# Changes to a nanobody against an HD-GYP domain protein

The target, an HD-GYP domain-containing protein from Bacillales (possibly a single domain of it): MKYLMYKSPATYRHCVRVALLAEIFAPHLPISDNEKEAFIRGSFLHDVGKVRVPNEILHKKGRLSEWEWSILRRHPQYGEEILINHSFYDVNILQLVRYHHERYDGAGYPDGLMGDQIPIFARACSIIDAFDSMLSSRPYRMPLTKEQAYTELQKNNDLQFDGSLVDLFLNIPDEEMGLYFSCMKSKAK

The starting nanobody: QLQLVESGGGLVQAGGSMRLSCAASGFTIGNLTGWHRQAPGKQRELVAKIISGDTSYDDSVKGRFTISRDNTKNTVYLQMNSLKVEDTAVYYCAAPDGYDDSGPTYWGQGTQVTVSS

Backbone model:
Amino acid sequence: MKYLMYKSPATYRHCVRVALLAEIFAPHLPISDNEKEAFIRGSFLHDVGKVRVPNEILHKKGRLSEWEWSILRRHPQYGEEILINHSFYDVNILQLVRYHHERYDGAGYPDGLMGDQIPIFARACSIIDAFDSMLSSRPYRMPLTKEQAYTELQKNNDLQFDGSLVDLFLNIPDEEMGLYFSCMKSKAK
Amino acid sequence: QLQLVESGGGLVQAGGSMRLSCAASGFTIGNLTGWHRQAPGKQRELVAKIISGDTSYDDSVKGRFTISRDNTKNTVYLQMNSLKVEDTAVYYCAAPDGYDDSGPTYWGQGTQVTVSS
Repeated sequence: MKYLMYKSPATYRHCVRVALLAEIFAPHLPISDNEKEAFIRGSFLHDVGKVRVPNEILHKKGRLSEWEWSILRRHPQYGEEILINHSFYDVNILQLVRYHHERYDGAGYPDGLMGDQIPIFARACSIIDAFDSMLSSRPYRMPLTKEQAYTELQKNNDLQFDGSLVDLFLNIPDEEMGLYFSCMKSKAK
Repeated sequence: QLQLVESGGGLVQAGGSMRLSCAASGFTIGNLTGWHRQAPGKQRELVAKIISGDTSYDDSVKGRFTISRDNTKNTVYLQMNSLKVEDTAVYYCAAPDGYDDSGPTYWGQGTQVTVSS
């Protein structure tokens, strides 16, 4: 992750925020106490594969070509390879990193897994990844409000996202989300 | 502010043709776009999609429907030929933000297509 911080500070900060959301979300997921730490750590590492994406693609301010997109969508596999090469063997974390772009409807990547074939860590990570993305500043797009982001998650229930896990996320009390929203407010200032 | 707006739907006779359009405002359409439809009493189903330049179609529409994208107009199209009564449905476009590989798919409000015999 140190190299990712230098290569793309925005991607690194996104990973930090997603890890914070994972810390908030983990107690609400149907996972064991032993798995919660792995979920948080895996969520922090989910985009580590972007270190292998060329800067011209990763930092591009326009629409990616079909070829450029084909390279960017390999970052889950690049991330899995990086972790294995550093002797990281936690299966749950490896699966989170590889599968965090799988879609509940089977239209995702890299393997096109559908529904419950997708490991629960990856299903949960995809929700918090999308939530942070919607609230973040983007070229040519204003951030969504919290309420707008919740609405977009719900519109994708049992399409992009596991709707049962979306329901759990949306039911997290606002006071538990406070540290995350404080982090988002500090950046806006 | 983020919107996908479908247009071009309506009533058409069986065997006819129709072109649906979907324009995005507030974001740039990503490389993963598609059209879905929902007939009365049925689940929403994928009709056609573009992923990284590769098109794919549901078997029920292969050879009759063509998906295309115009990046300069931030618009995706569905050309529907040889329409059948069973093609009657509300048609929805779906697209992610092209600057956001982590974001959700956004959906339009839908446009009604009715094919009369």

The site combined helices and loops, with basic residues such as Arg63, Arg138 and Arg141 alongside the aromatic Trp69 and Tyr140. The binder's aspartate-rich CDR3 made most of the starting interface, while CDR1 and CDR2 met target Arg63 and Trp69. Numbering runs sequentially along each chain and follows no antibody scheme.

All structures and effects on binding were computed, with none measured. Each candidate was made from, and compared with, the best design up to that point, called the parent sequence.

1. I29F/S102Q was predicted to impair binding severely. Binder Ile29 in CDR1 had hydrogen-bonded to target Arg63 through its backbone, and Ser102 in CDR3 to target Asp129. The candidate could not be placed reliably. Glutamine may have been too long for the serine's contact, though the phenylalanine could also have been responsible.

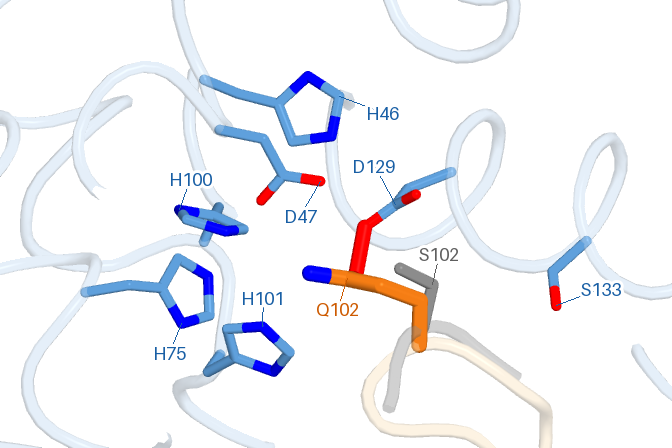
S102Q near target His101, Asp129 and Ser133, with the old side chain gray, the new one orange and target residues blue. Here and below, any dashes link polar atoms that lie close in one sampled model; some don't hold up in repeat predictions, and the text doesn't count them.

2. D97Q/D101Y underperformed badly in silico. Both changes removed a CDR3 charge: binder Asp97 had formed a salt bridge with target Arg141, and Asp101 with target Lys50, while also touching the target's Leu72 and His101. No dependable binding mode emerged, plausibly because neutral side chains could not replace those ion pairs.

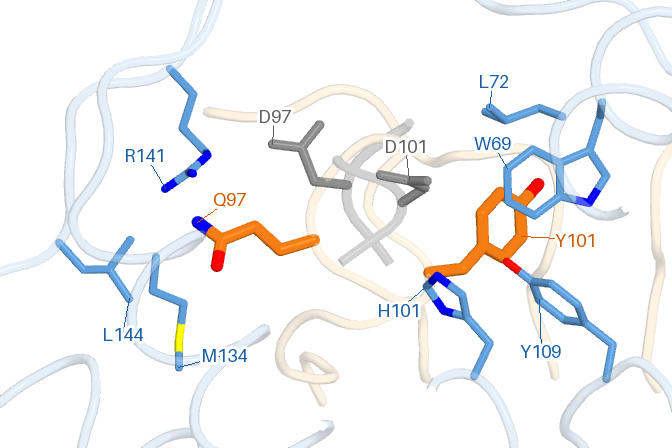
D97Q/D101Y laid onto the parent's pose, with target Trp69, Leu72, His101 and Arg141.

3. For K49Q/D97E, the predicted effect was strongly negative. Binder Lys49 in CDR2 had only grazed target Ala107, and glutamate preserved the charge that had paired with target Arg141. The new geometry was uncertain, and the old contacts did not explain so large a loss.

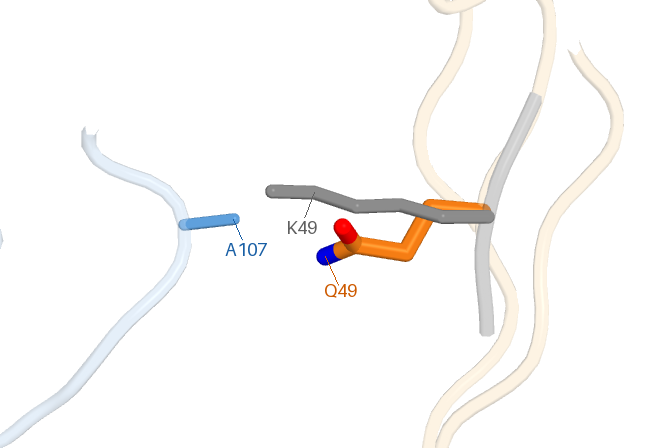
K49Q laid onto the parent's pose beside target Ala107.

4. G26D/D97Y was expected to be a much weaker binder. Gly26 in CDR1 had sat at the fringe of target Tyr140 and Arg141, and the candidate found no convincing orientation. Tyrosine could not keep the salt bridge of binder Asp97, and an acid at position 26 apparently did not compensate.

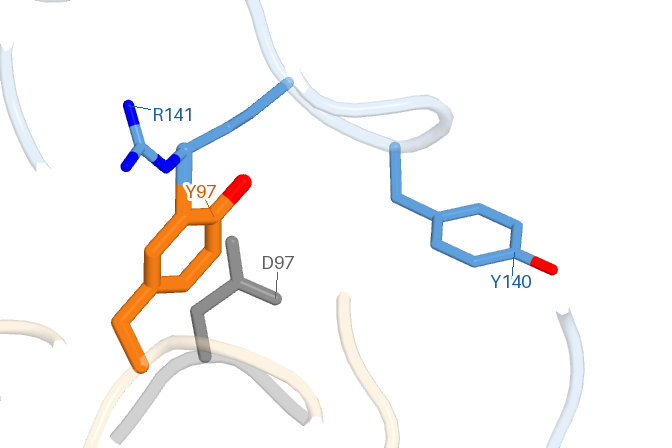
D97Y beside target Tyr140 and Arg141.

5. G30F/N31I was predicted to diminish binding sharply. In CDR1, Gly30 had brushed target Arg63, while Asn31 had hydrogen-bonded to that arginine and rested against target Trp69. The complex was too uncertain to read. Losing the polar amide or crowding the loop with a ring could each account for the result.

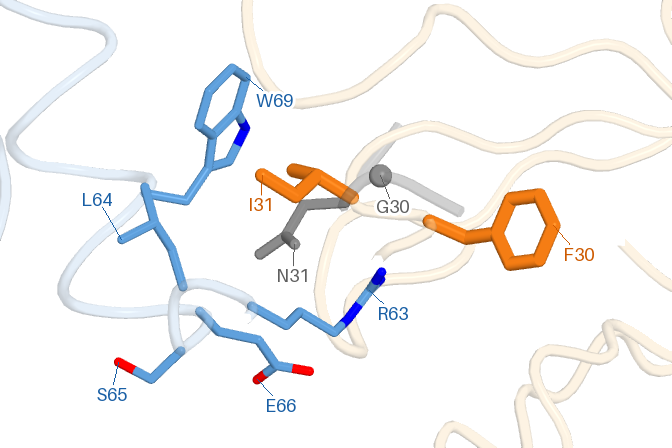
G30F/N31I laid onto the parent's pose near target Arg63, Glu66 and Trp69.

6. I29E/D97E left predicted binding about the same, and the parent sequence was kept. Binder Glu29 made no lasting contact, but Glu97 retained the bridge to target Arg141 and lay against Tyr140. As the binder shifted, its Asp101 gained a hydrogen bond to target Tyr109, while those to target Trp69 and Ser133 were lost. Either acid thus seemed acceptable at 97, casting suspicion on K49Q in candidate 3, although neither change was tested alone.

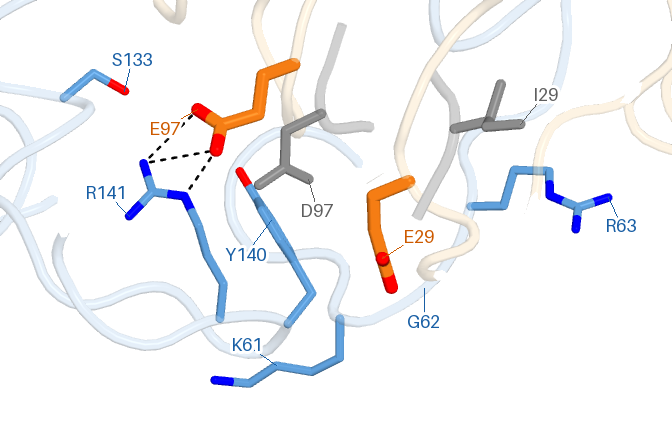
I29E/D97E with target Arg63, Tyr140 and Arg141.

7. The predicted effect of S52D/Y106D was roughly neutral, so neither change was retained. Binder position 52 in CDR2 traded its hydrogen bond to target Trp69 for a salt bridge with target Arg73 and contact with Ser70. In CDR3, Asp106 lost the tyrosine's contact with target Glu152. The binder moved, gaining CDR1 contacts but losing others, including the bridge from its Asp100 to target Arg141. Gains and losses may have cancelled.

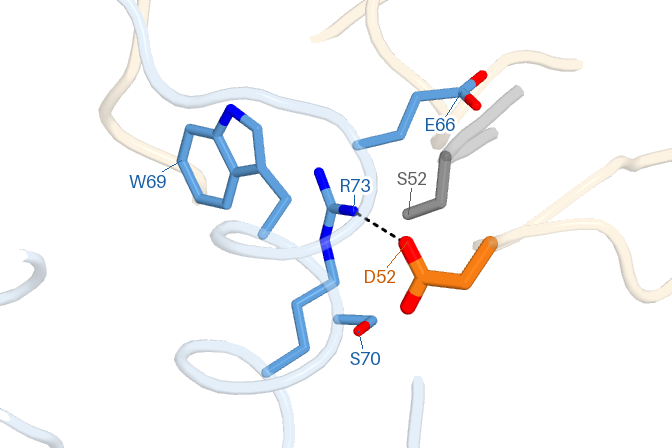
S52D among target Glu66, Trp69, Ser70 and Arg73.

8. S102G/P104Y greatly underperformed the parent sequence in silico. Glycine removed the hydroxyl available to target Asp129, and tyrosine replaced a CDR3 proline that had nestled against target Met134 and Phe161. No trustworthy complex resulted. Adding a glycine and removing a proline could both have loosened the loop.

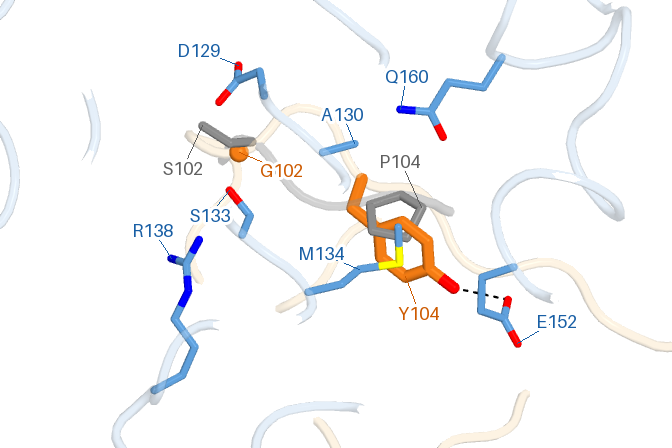
S102G/P104Y near target Asp129, Met134 and Gln160.

9. With D100H/P104H, binding was predicted to diminish steeply. Binder Asp100 had bridged target Arg138 and Arg141 and hydrogen-bonded to target Ser133. Histidine, usually neutral, would be a poor substitute between those arginines, and might also fit badly in the space of binder Pro104. The placement was too doubtful to separate these explanations.

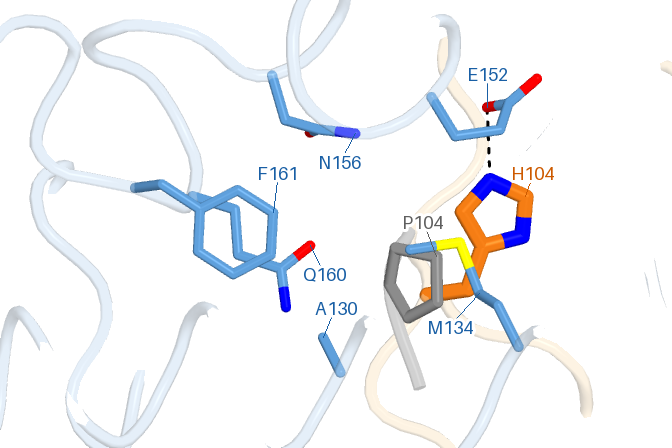
P104H near target Met134, Glu152 and Phe161.

10. G53R/P104Y was expected to bind far more weakly. Gly53 in CDR2 had lain just within reach of target Glu66, but an arginine there yielded no credible complex despite the complementary charge. This was another loss involving binder Pro104, suggesting that its compact, rigid ring mattered.

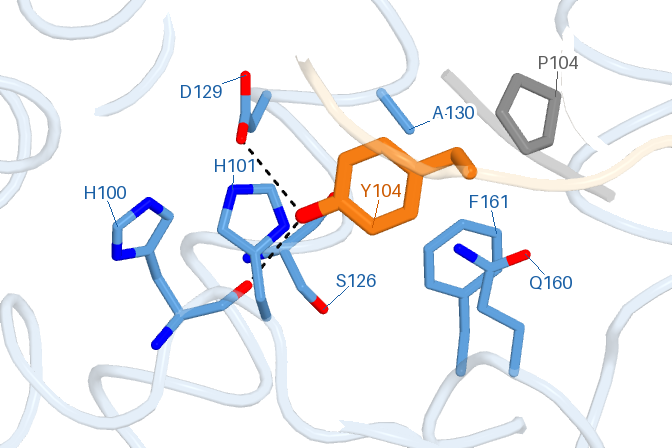
P104Y near target Asp129, Ala130, Gln160 and Phe161.

11. G53K/D97Q had a large negative predicted effect. Lysine replaced the binder glycine near target Glu66, while glutamine removed the charge facing target Arg141, and the binding mode became unclear. Since the similarly sized glutamate had been tolerated at 97, lost charge was a likely cause, though position 53 may also have needed glycine.

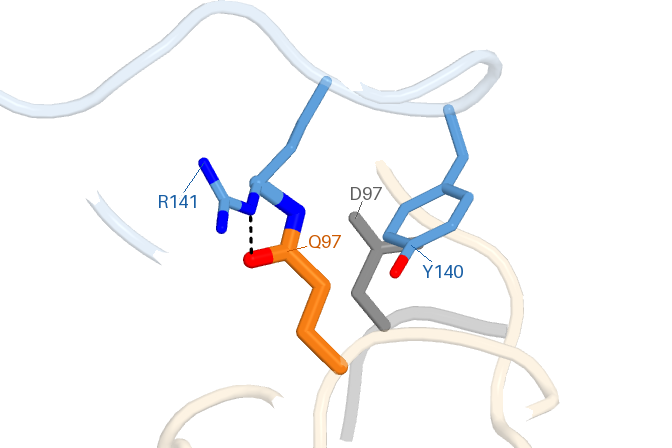
D97Q beside target Tyr140 and Arg141.

12. D100T/D101T was predicted to impair binding greatly. These binder aspartates had paired with target Arg138, Arg141 and Lys50, and without them the nanobody had no well-defined position. Threonine can hydrogen-bond, but it is uncharged, and its branching may also have strained CDR3.

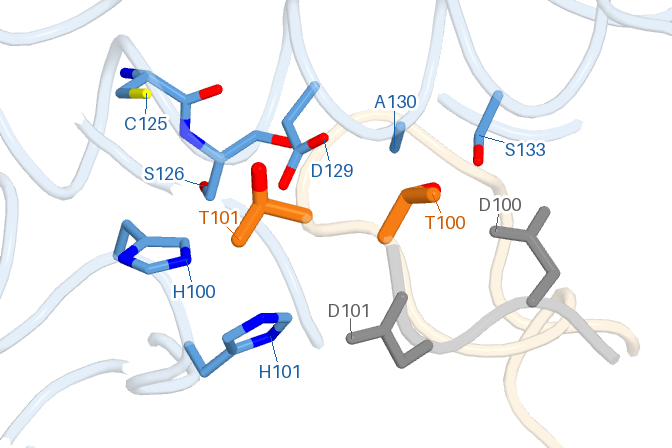
D100T/D101T laid onto the parent's pose near target His101, Asp129 and Ser133.

13. G26R/Y99W underperformed by a wide margin in silico. Tyr99 in CDR3 had hydrogen-bonded to the backbone of target Lys61 and fitted against the target's Gly62, Pro139 and Tyr140. No reliable arrangement replaced this. Tryptophan may have been too bulky, or binder Arg26 may have been repelled by target Arg141.

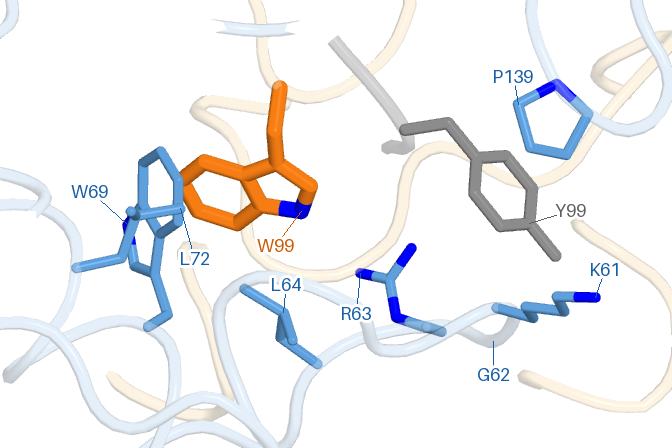
Y99W laid onto the parent's pose near target Lys61, Gly62, Arg63 and Pro139.

14. G30L/S52E was predicted to improve binding and became the parent sequence. Binder Leu30 took over from Ile29 the backbone hydrogen bond to target Arg63. Binder Glu52 lay against target Arg63 and Ser65, replacing the serine's bond to Trp69. Binder Thr28 gained hydrogen bonds and packing with target Tyr140, although Asp100 lost its bond to target Ser133 and its packing against Arg138. A better-seated CDR1 may have helped, but neither change could be credited alone.

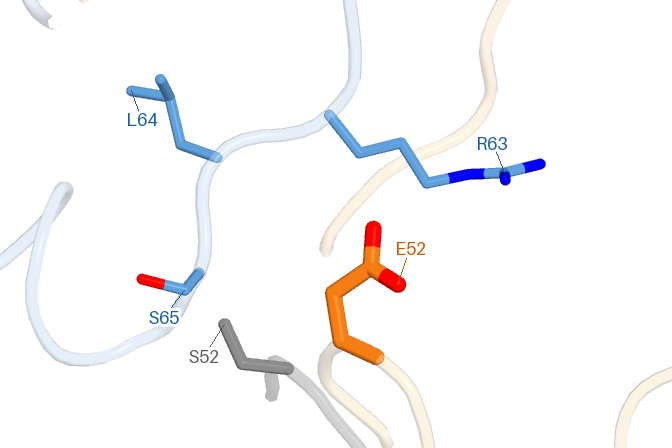
S52E near target Arg63, Leu64 and Ser65, with the old binder laid onto the new pose.

15. G26W/P104L was expected to be a far weaker binder than the new parent sequence. Binder Gly26 had only skirted target Tyr140 and Arg141, while Pro104 had contacted target Met134 and Phe161. The candidate's orientation was unresolved. Hydrophobicity alone may not have replaced the proline's shape, or tryptophan may have distorted CDR1.

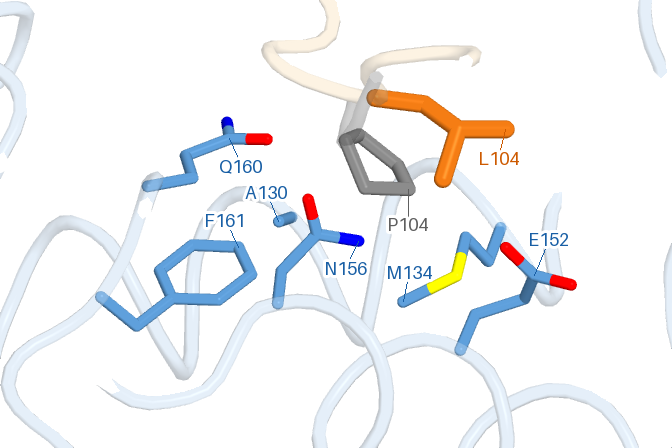
P104L near target Ala130, Met134 and Phe161.

16. F27E/Y99D was predicted to boost binding and was carried forward. Binder Asp99 gave up the tyrosine's contacts with target Lys61, forming a salt bridge with target Arg63 and a hydrogen bond to the backbone of target Tyr140. Binder Phe27 had scarcely reached that tyrosine, and Glu27 had no persistent partner. The binder shifted: its Thr28 lost its hydrogen bonds to target Tyr140, while its Asn31 and Leu32 engaged target Arg73. The new ion pair was a plausible source of the gain, though Glu27 could have acted indirectly.

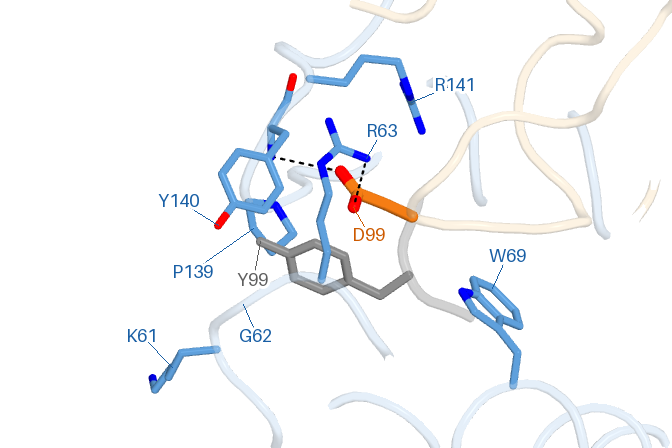
Y99D among target Lys61, Arg63, Pro139 and Tyr140.

The best design overall carried F27E/G30L/S52E/Y99D: QLQLVESGGGLVQAGGSMRLSCAASGETILNLTGWHRQAPGKQRELVAKIIEGDTSYDDSVKGRFTISRDNTKNTVYLQMNSLKVEDTAVYYCAAPDGDDDSGPTYWGQGTQVTVSS

It far outperformed the starting nanobody in silico, with moderate confidence in its modelled interface.

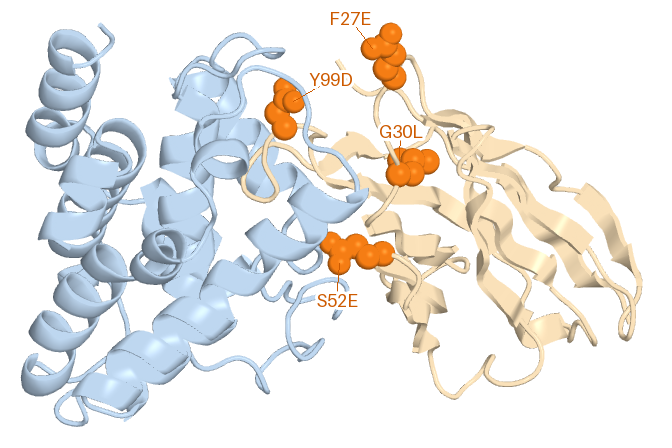
The final complex, with the target pale blue, the binder pale orange and side chains that differ from the start as orange spheres.

Against this target, the predictions favored acidic binder residues facing arginines. In the final model, binder Asp97 paired with target Arg141, Asp99 with Arg63, Asp100 with Arg138, and both Asp101 and Glu52 with Arg73. Small polar residues supported them: binder Asn31 bonded to target Arg73, Ser102 to Asp129, and Thr105 to Arg103 and Gln160. Binder Lys49 reached the target backbone at Gly106 and Gly108. Packing came from binder Leu32 against target Tyr109, Trp107 against Leu159, and Pro104, now against Arg141, Leu144 and Glu152.

The predictions also favored keeping proline at binder position 104. They disfavored candidates that neutralized 97, 100 or 101, replaced Asn31, Lys49 or Ser102, or put charged or bulky residues in place of Gly26 or Gly53. Because changes always came in pairs, these preferences remained inferences, best supported for an acid at 97 and proline at 104.